A protein surface that mixes exposed hydrocarbon with charged groups poses a chemical problem: a binder has to cover the greasy parts without stranding polar atoms away from water. Here the surface was a largely helical site on a Clostridium type II toxin-antitoxin system toxin of the RelE/ParE family, and the binder was a nanobody. All structures and binding changes were computed, with nothing measured at the bench.

Target sequence: MQNTITYSPHYNKKINKIFDDLECISTARMARFLKSYINAIETITIYANSSSNPNEKRLQMLNYKFKFFDEYVLIYRISNSNIIKMRDIYSQNENYQEYI

Starting nanobody: QVQLQESGGGLVQPGGSLRLSCIASGRTSGIFFMGWFRQVPGKERTFVSGIFLRSGSTYYVNSVKGRFTISRDRAKNTVYLQMNSLKPEDTAVYYCAAFDLAENKMYWGQGTQVTVSS

Folding the sequences together gives this model.
């Protein structure tokens, strides 16, 4: 069974900014990110429920999941059936749970 | 949609050379990255080499640096992997991959077998 991921305009803006920034740093850093990102997306597509649960009950009740990859965290919500709504991406060094 | 078609695999002796080709067709305007991964049976698919299409920058894993060269023909939406000084350790199924940033989606070819037999 394969899940369908939908991406918000907000998410798309942030992921594009990350790629733009990484392109300025180095090709090696970009390659590391892309490899890890691809693996994370594939894992979510196949095993959406395997990602980390938030500690806060509010976020748990909203069916949020955190997928850690590279130095980032993907924040998505599992909707009905096989639909995943990708909500945001943050650096792991940020206080991301406070922003949700 | 993007379709990827690989070619150029085969059987070669150690020290030999092969050139892989990957043609992208369909809606290719959003492709940000094209490259090659390889997979040995029973193991995970691993990155080999890629080219980032906006910058033109290339990247290689350490085990193939100096032996493999990735290049692109922009007019044909084709990426080539020239593989020289092949070793038995390079034996794998080689997959072309393309990442479309606008769709946030990775596309894969069907794979082409490369066998380096001593």
């Amino acid at each position: 069974m394969q899940n369908t991921i939908t991406y918000s305009p907000h998410y798309n803006k942030k992921i594009n900014k990350i790629f733009d920034d990484l392109e300025c740093i180095s090709t090696a850093r970009m390659a590391r990110f892309l490899k890890s990102y691809i693996n994370a997306i594939e894992t979510i597509t196949i095993y959406a429920n395997s990602s980390s649960n938030p500690n806060e009950k509010r976020l748990q009740m909203l069916n949020y999941k955190f997928k850690f990859f590279d130095e980032y965290v993907l924040i998505y919500r599992i909707s009905n059936s096989n639909i995943i709504k990708m909500r945001d991406i943050y650096s792991q060094n940020e206080n991301y749970q406070e922003y949700i | 949609q993007v379709q990827l078609q690989e070619s150029g695999g085969g059987l070669v002796q150690p020290g030999g050379s092969l050139r892989l080709s990957c043609i992208a067709s369909g809606r290719t305007s959003g492709i940000f990255f094209m490259g090659w991964f390889r997979q040995v049976p029973g193991k995970e698919r691993t990155f080999v080499s890629g080219i980032f299409l906006r910058s033109g920058s290339t990247y290689y894993v350490n085990s193939v640096k100096g032996r493999f060269t990735i290049s692109r023909d922009r007019a044909k939406n084709t990426v080539y992997l020239q593989m020289n000084s092949l070793k038995p350790e390079d034996t794998a199924v080689y997959y072309c991959a393309a990442f479309d940033l606008a769709e946030n989606k990775m596309y894969w070819g069907q794979g082409t077998q490369v066998t380096v037999s001593s």

Numbering runs sequentially along each chain, without an antibody scheme. Substitutions were all in the nanobody, and each variant was compared with the parent, the best design so far.

The first variant was F32Y/G56D. In CDR1, Phe32 lay against target Phe19 and Met30, while Gly56 in CDR2 had no lasting contact. The pair was predicted to strengthen binding and became the parent. Tyr32 kept the ring contacts and added a hydrogen bond to target Glu23, a plausible source of the gain, although Asp56, which stayed clear of the target, may have contributed. Nanobody Phe99 also reached target Ile38, while nanobody Arg54 lost its salt bridge to Glu23.

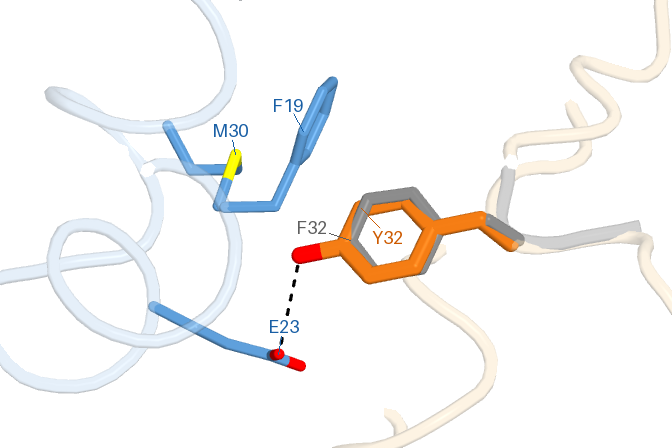
F32Y beside target Phe19, Glu23 and Met30, with the old side chain gray, the new one orange and target residues blue. These views use one predicted model apiece and draw its polar contacts as dashes; the discussion ignores those that don't recur across predictions.

F99L/E103V altered CDR3, where Phe99 spanned target Phe19, Leu34, Tyr37 and Ile38, and Glu103 grazed target Tyr7. Predicted binding weakened. Leu99 retained only Phe19, and Val103 had no persistent partner. Leucine was probably a poor match for a patch that a broad, flat ring had covered.

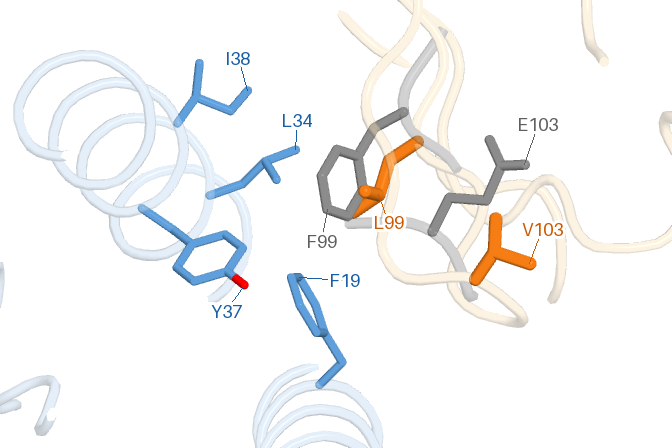
F99L/E103V with target Phe19, Leu34, Tyr37 and Ile38.

In R54G/L101F, the outgoing CDR2 arginine paired with target Asp20, and the CDR3 leucine rested against target Asn16 and Phe19. This variant was predicted to weaken binding sharply and could not be placed reliably. A lost charge pair or crowding by the larger ring could have been responsible.

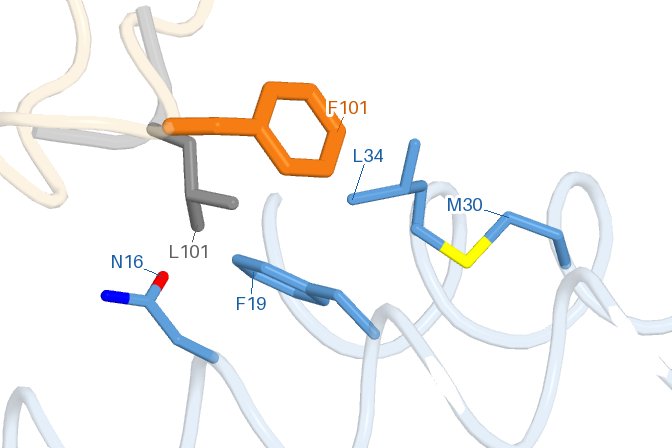
L101F with target Asn16, Phe19, Met30 and Leu34.

S55G/S57T replaced two CDR2 serines: Ser55 hydrogen-bonded to target Glu23, and Ser57 sat against target Thr27. A large loss of binding was predicted, with no dependable binding geometry. Glycine has no hydroxyl and threonine adds a branch, so either might have unsettled the loop.

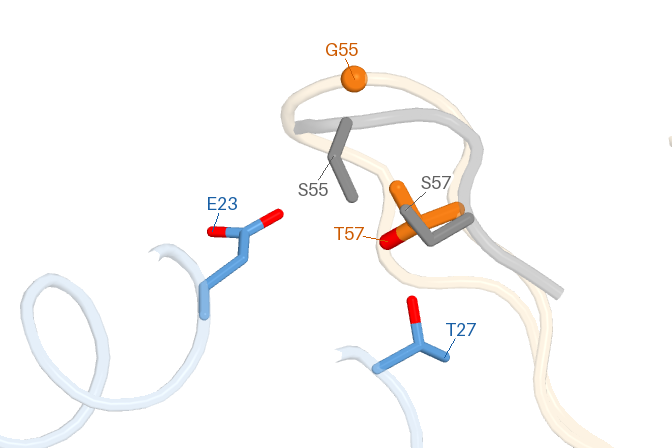
S55G/S57T with target Glu23 and Thr27.

F99M changed only the ring lying across target Phe19, Leu34, Tyr37 and Ile38. It was predicted to weaken binding greatly. Met99 held Phe19 and Tyr37 but released the other two, and new contacts from the nanobody framework did not compensate. Hydrophobicity alone was evidently insufficient, suggesting that the ring's shape mattered.

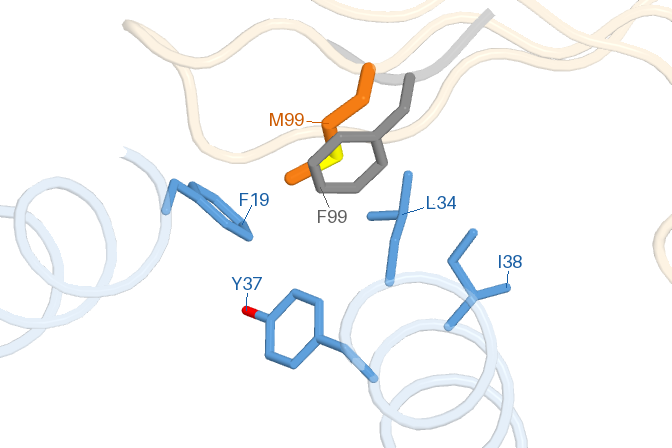
F99M with target Phe19, Leu34, Tyr37 and Ile38.

F99L/L101T exchanged the same ring along with Leu101, the neighbor of target Asn16 and Phe19. Modelled binding fell steeply, and the complex had no trustworthy arrangement. Since F99L/E103V had fared less badly, the short, polar threonine may have compounded the loss by uncovering Phe19.

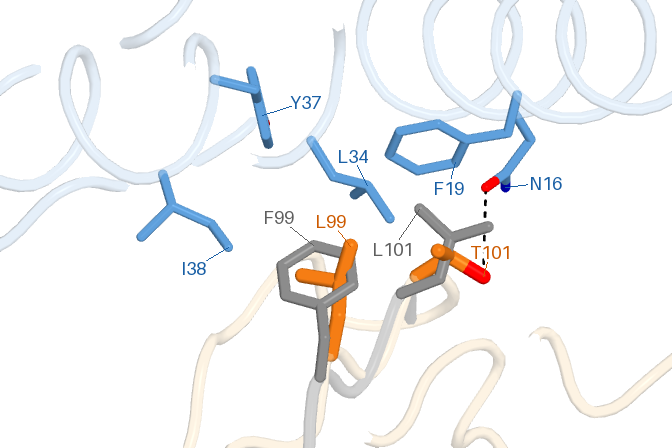
F99L/L101T with target Asn16, Phe19, Leu34, Tyr37 and Ile38.

Y32F/S57R involved the tyrosine bonded to target Glu23 and the serine beside target Thr27. Together they were predicted to weaken binding. Phe32 still met target Phe19 and Met30 but lacked the hydrogen bond, and Arg57 only brushed Thr27. The result fitted a useful role for the tyrosine hydroxyl without isolating it.

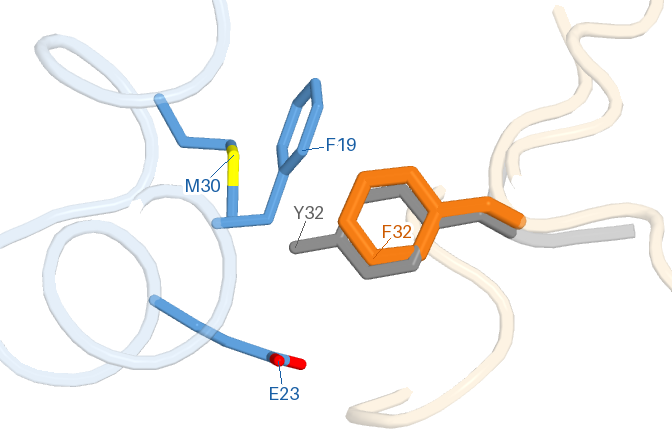
Y32F with target Phe19, Glu23 and Met30.

S57T/N104Y changed that serine again, together with CDR3 Asn104, which touched target Tyr7 and hydrogen-bonded to target Tyr37. The prediction was for much weaker binding, and the nanobody's placement was uncertain. Tyrosine may have been too large, but S57T had now appeared in two heavy losses and was equally suspect.

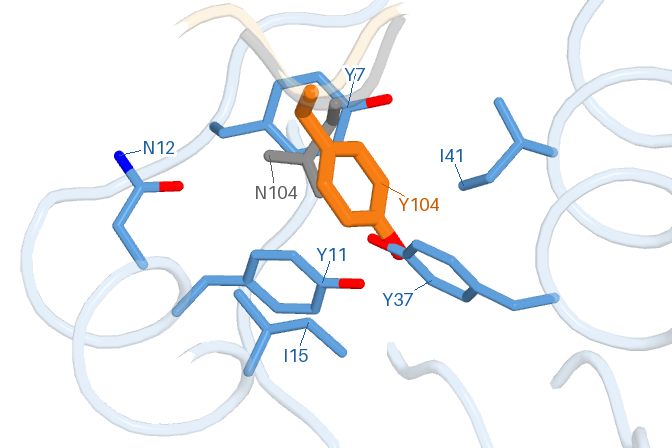
N104Y laid onto the parent's pose, with target Tyr7, Tyr11, Asn12, Ile15, Tyr37 and Ile41.

N104H altered only the asparagine between target Tyr7 and Tyr37. It was predicted to strengthen binding and was carried forward. His104 preserved both interactions, leaned against target Tyr11 and hydrogen-bonded to target Asn12, although nanobody Leu101 lost touch with target Asn16. Imidazole likely suited this corner because it offers both a compact aromatic face and hydrogen-bonding nitrogens.

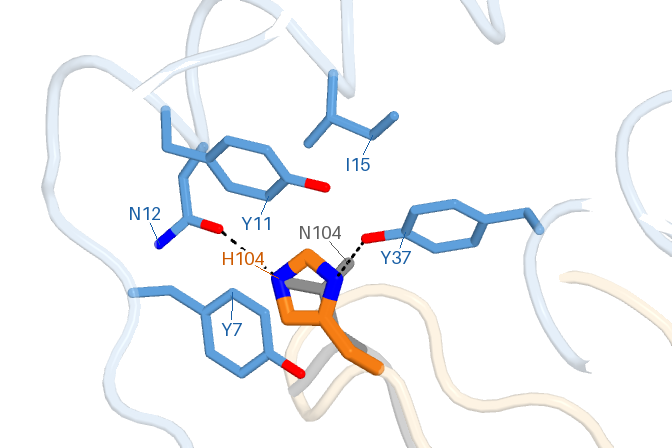
N104H with target Tyr7, Tyr11, Asn12, Ile15 and Tyr37.

In Y59A/E103R, the original CDR2 tyrosine covered target Thr27, Ala28 and Ala31, and the glutamate skimmed target Tyr7. Binding was predicted to weaken. Ala59 scarcely reached Thr27 and Ala31, while Arg103 remained peripheral. Small target side chains leave a shallow surface that probably needed a large ring to cover it.

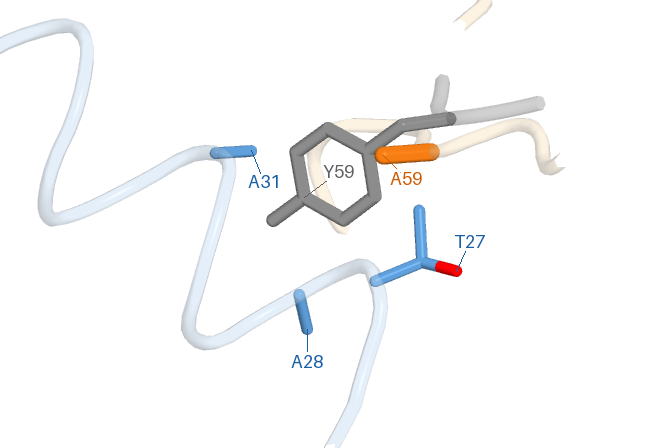
Y59A with target Thr27, Ala28 and Ala31.

M106R replaced a CDR3 methionine resting against target Ile38. The substitution was predicted to weaken binding substantially. Yet Arg106 kept that contact and added a salt bridge to target Glu42, so the contacts did not explain the loss. An extra charge pair was no guarantee of improvement.

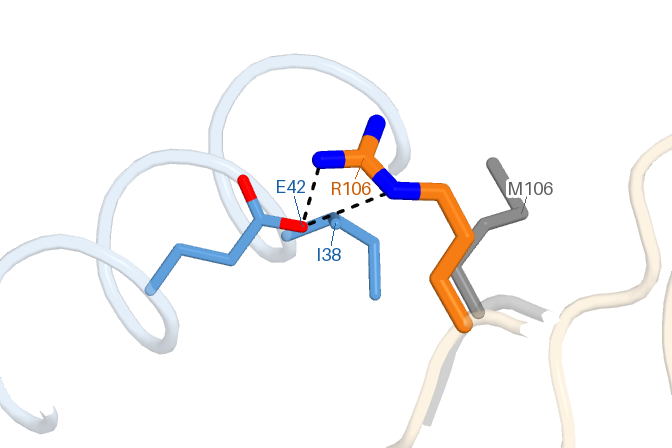
M106R with target Ile38 and Glu42.

F52L/S55W changed the CDR2 ring that covered target Thr27, Met30, Ala31 and Leu34, plus the serine bonded to target Glu23. Predicted binding dropped severely, and no reliable complex emerged. Leucine may have underfilled the first position, or tryptophan overfilled the second.

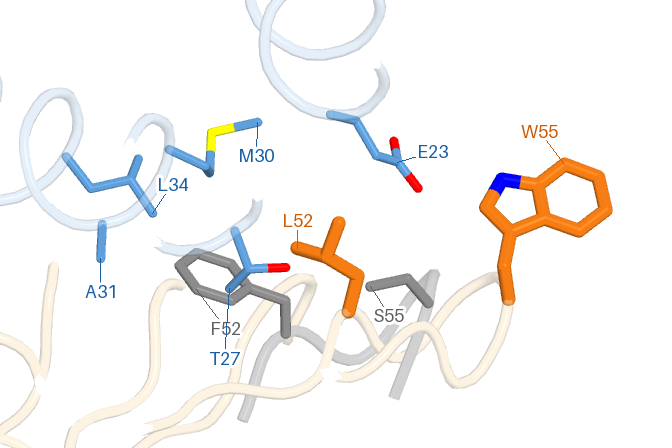
F52L/S55W with target Glu23, Thr27, Met30, Ala31 and Leu34.

Y32H replaced the tyrosine that touched target Phe19 and Met30 and bonded to target Glu23. On its own, it was predicted to weaken binding markedly. His32 kept only Phe19, presumably because the smaller ring could not span both the hydrophobic patch and the carboxylate.

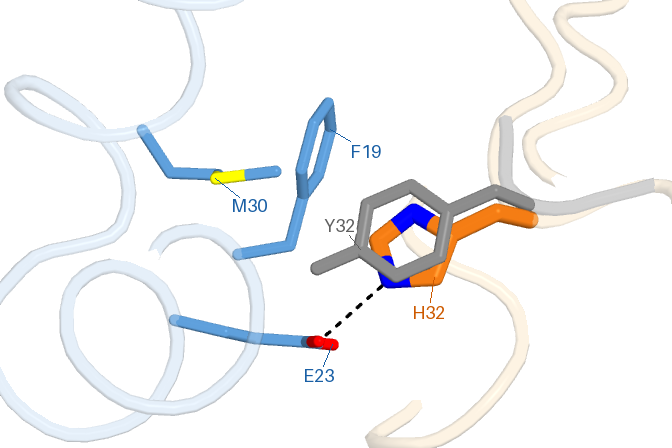
Y32H with target Phe19, Glu23 and Met30.

T58N/E103T concerned CDR2 Thr58, in slight contact with target Thr27, and Glu103, at the edge of target Tyr7. Predicted binding was essentially unchanged, and the parent was retained. Both new residues remained marginal, which probably explained the tolerance.

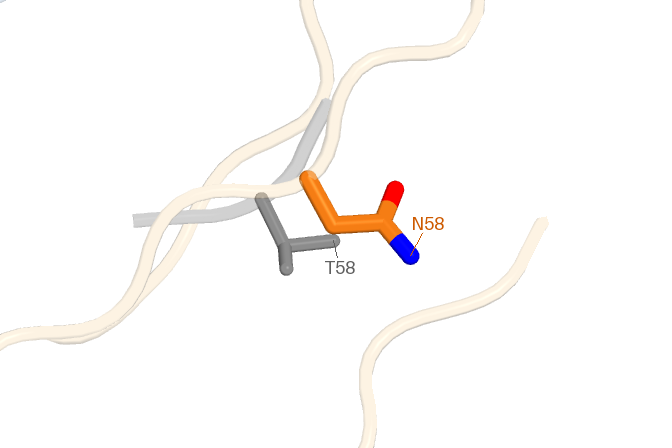
T58N, with no target residue close enough to be drawn.

F52V/T58S paired that same threonine position with the ring over target Thr27, Met30, Ala31 and Leu34. The variant was predicted to weaken binding. Val52 gave up those partners for target Glu23, and Ser58 had no regular contact. Nanobody Ser55 and Ser57 also lost their interactions, suggesting that the ring had helped seat the whole loop.

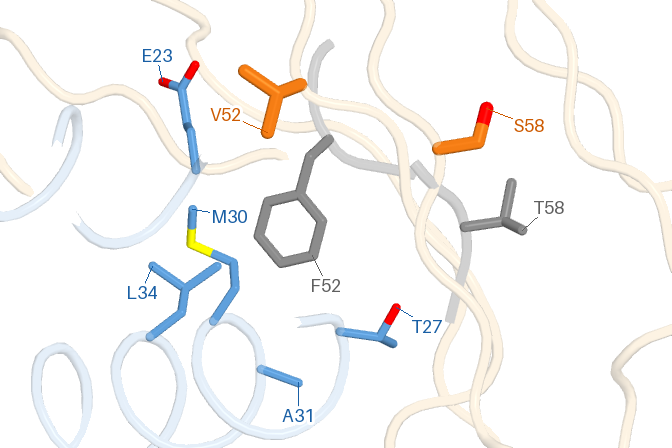
F52V/T58S with target Glu23, Thr27, Met30, Ala31 and Leu34.

F33E/M106R replaced CDR1 Phe33, which lay against target Leu34, and Met106, next to target Ile38. This combination was predicted to strengthen binding and became the parent. Glu33 and Arg106 kept those contacts, presumably through their hydrocarbon stems, and Arg106 showed no salt bridge to target Glu42. Nanobody Arg54 regained its bridge to target Glu23, while nanobody Tyr59 left target Ala28. Because M106R alone had fared badly in the same parent, F33E made the difference, whether independently or in cooperation with the arginine. Opposite charges may have balanced each other, but the contacts offered no clear explanation.

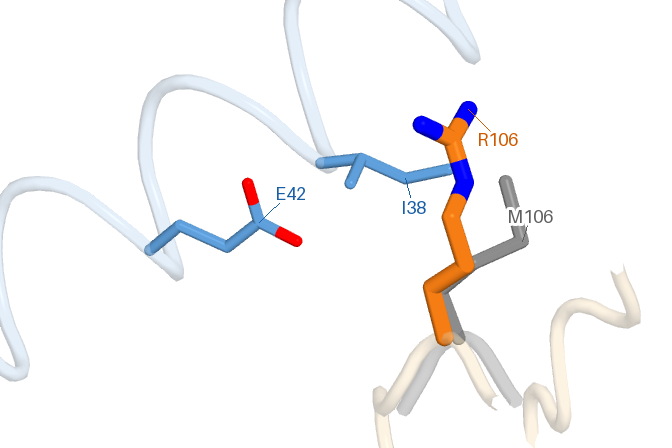
M106R with target Ile38 and Glu42.

Y32N/F99W changed the tyrosine at target Phe19, Glu23 and Met30 and the phenylalanine across target Phe19, Leu34, Tyr37 and Ile38. Weaker binding was predicted. Asn32 made only glancing contact with Phe19, and Trp99 lost Phe19 while keeping the rest. Reduced coverage of that target ring was a likely cause, though the two effects could not be separated.

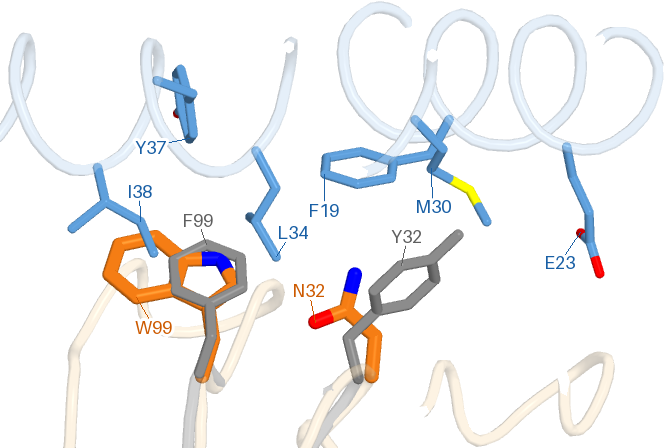
Y32N/F99W with target Phe19, Glu23, Met30, Leu34, Tyr37 and Ile38.

The best design overall carried F32Y, F33E, G56D, N104H and M106R. It had a confidently modelled interface and was predicted to bind far more strongly than the starting nanobody.

Final nanobody: QVQLQESGGGLVQPGGSLRLSCIASGRTSGIYEMGWFRQVPGKERTFVSGIFLRSDSTYYVNSVKGRFTISRDRAKNTVYLQMNSLKPEDTAVYYCAAFDLAEHKRYWGQGTQVTVSS

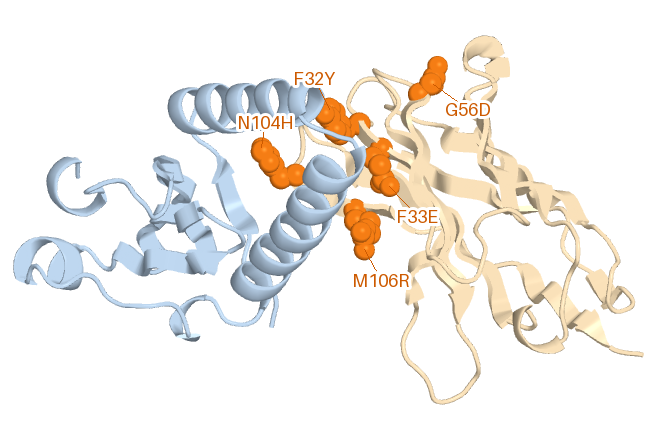
The final complex, with the target pale blue, the nanobody pale orange and side chains that differ from the start as orange spheres.

For this target, the predictions favored aromatic coverage of the helical surface: nanobody Phe99 across target Phe19, Leu34, Tyr37 and Ile38, nanobody Phe52 over target Thr27, Met30, Ala31 and Leu34, and nanobody Tyr59 along target Thr27 and Ala31. Where hydrophobic and polar groups met, they favored rings that also hydrogen-bond, with nanobody Tyr32 reaching target Glu23 and nanobody His104 reaching target Asn12 and Tyr37.

The favored design also kept nanobody Arg54 at target Asp20 and Glu23, nanobody Leu101 at target Phe19, and small serines at nanobody positions 55 and 57, although these were only ever changed in pairs of substitutions. Nanobody positions 58 and 103 appeared more forgiving. The predictions argued against shrinking the key rings, trading them for aliphatic side chains, or adding a charge just to form a salt bridge: nanobody Arg106 was favored only alongside nanobody Glu33.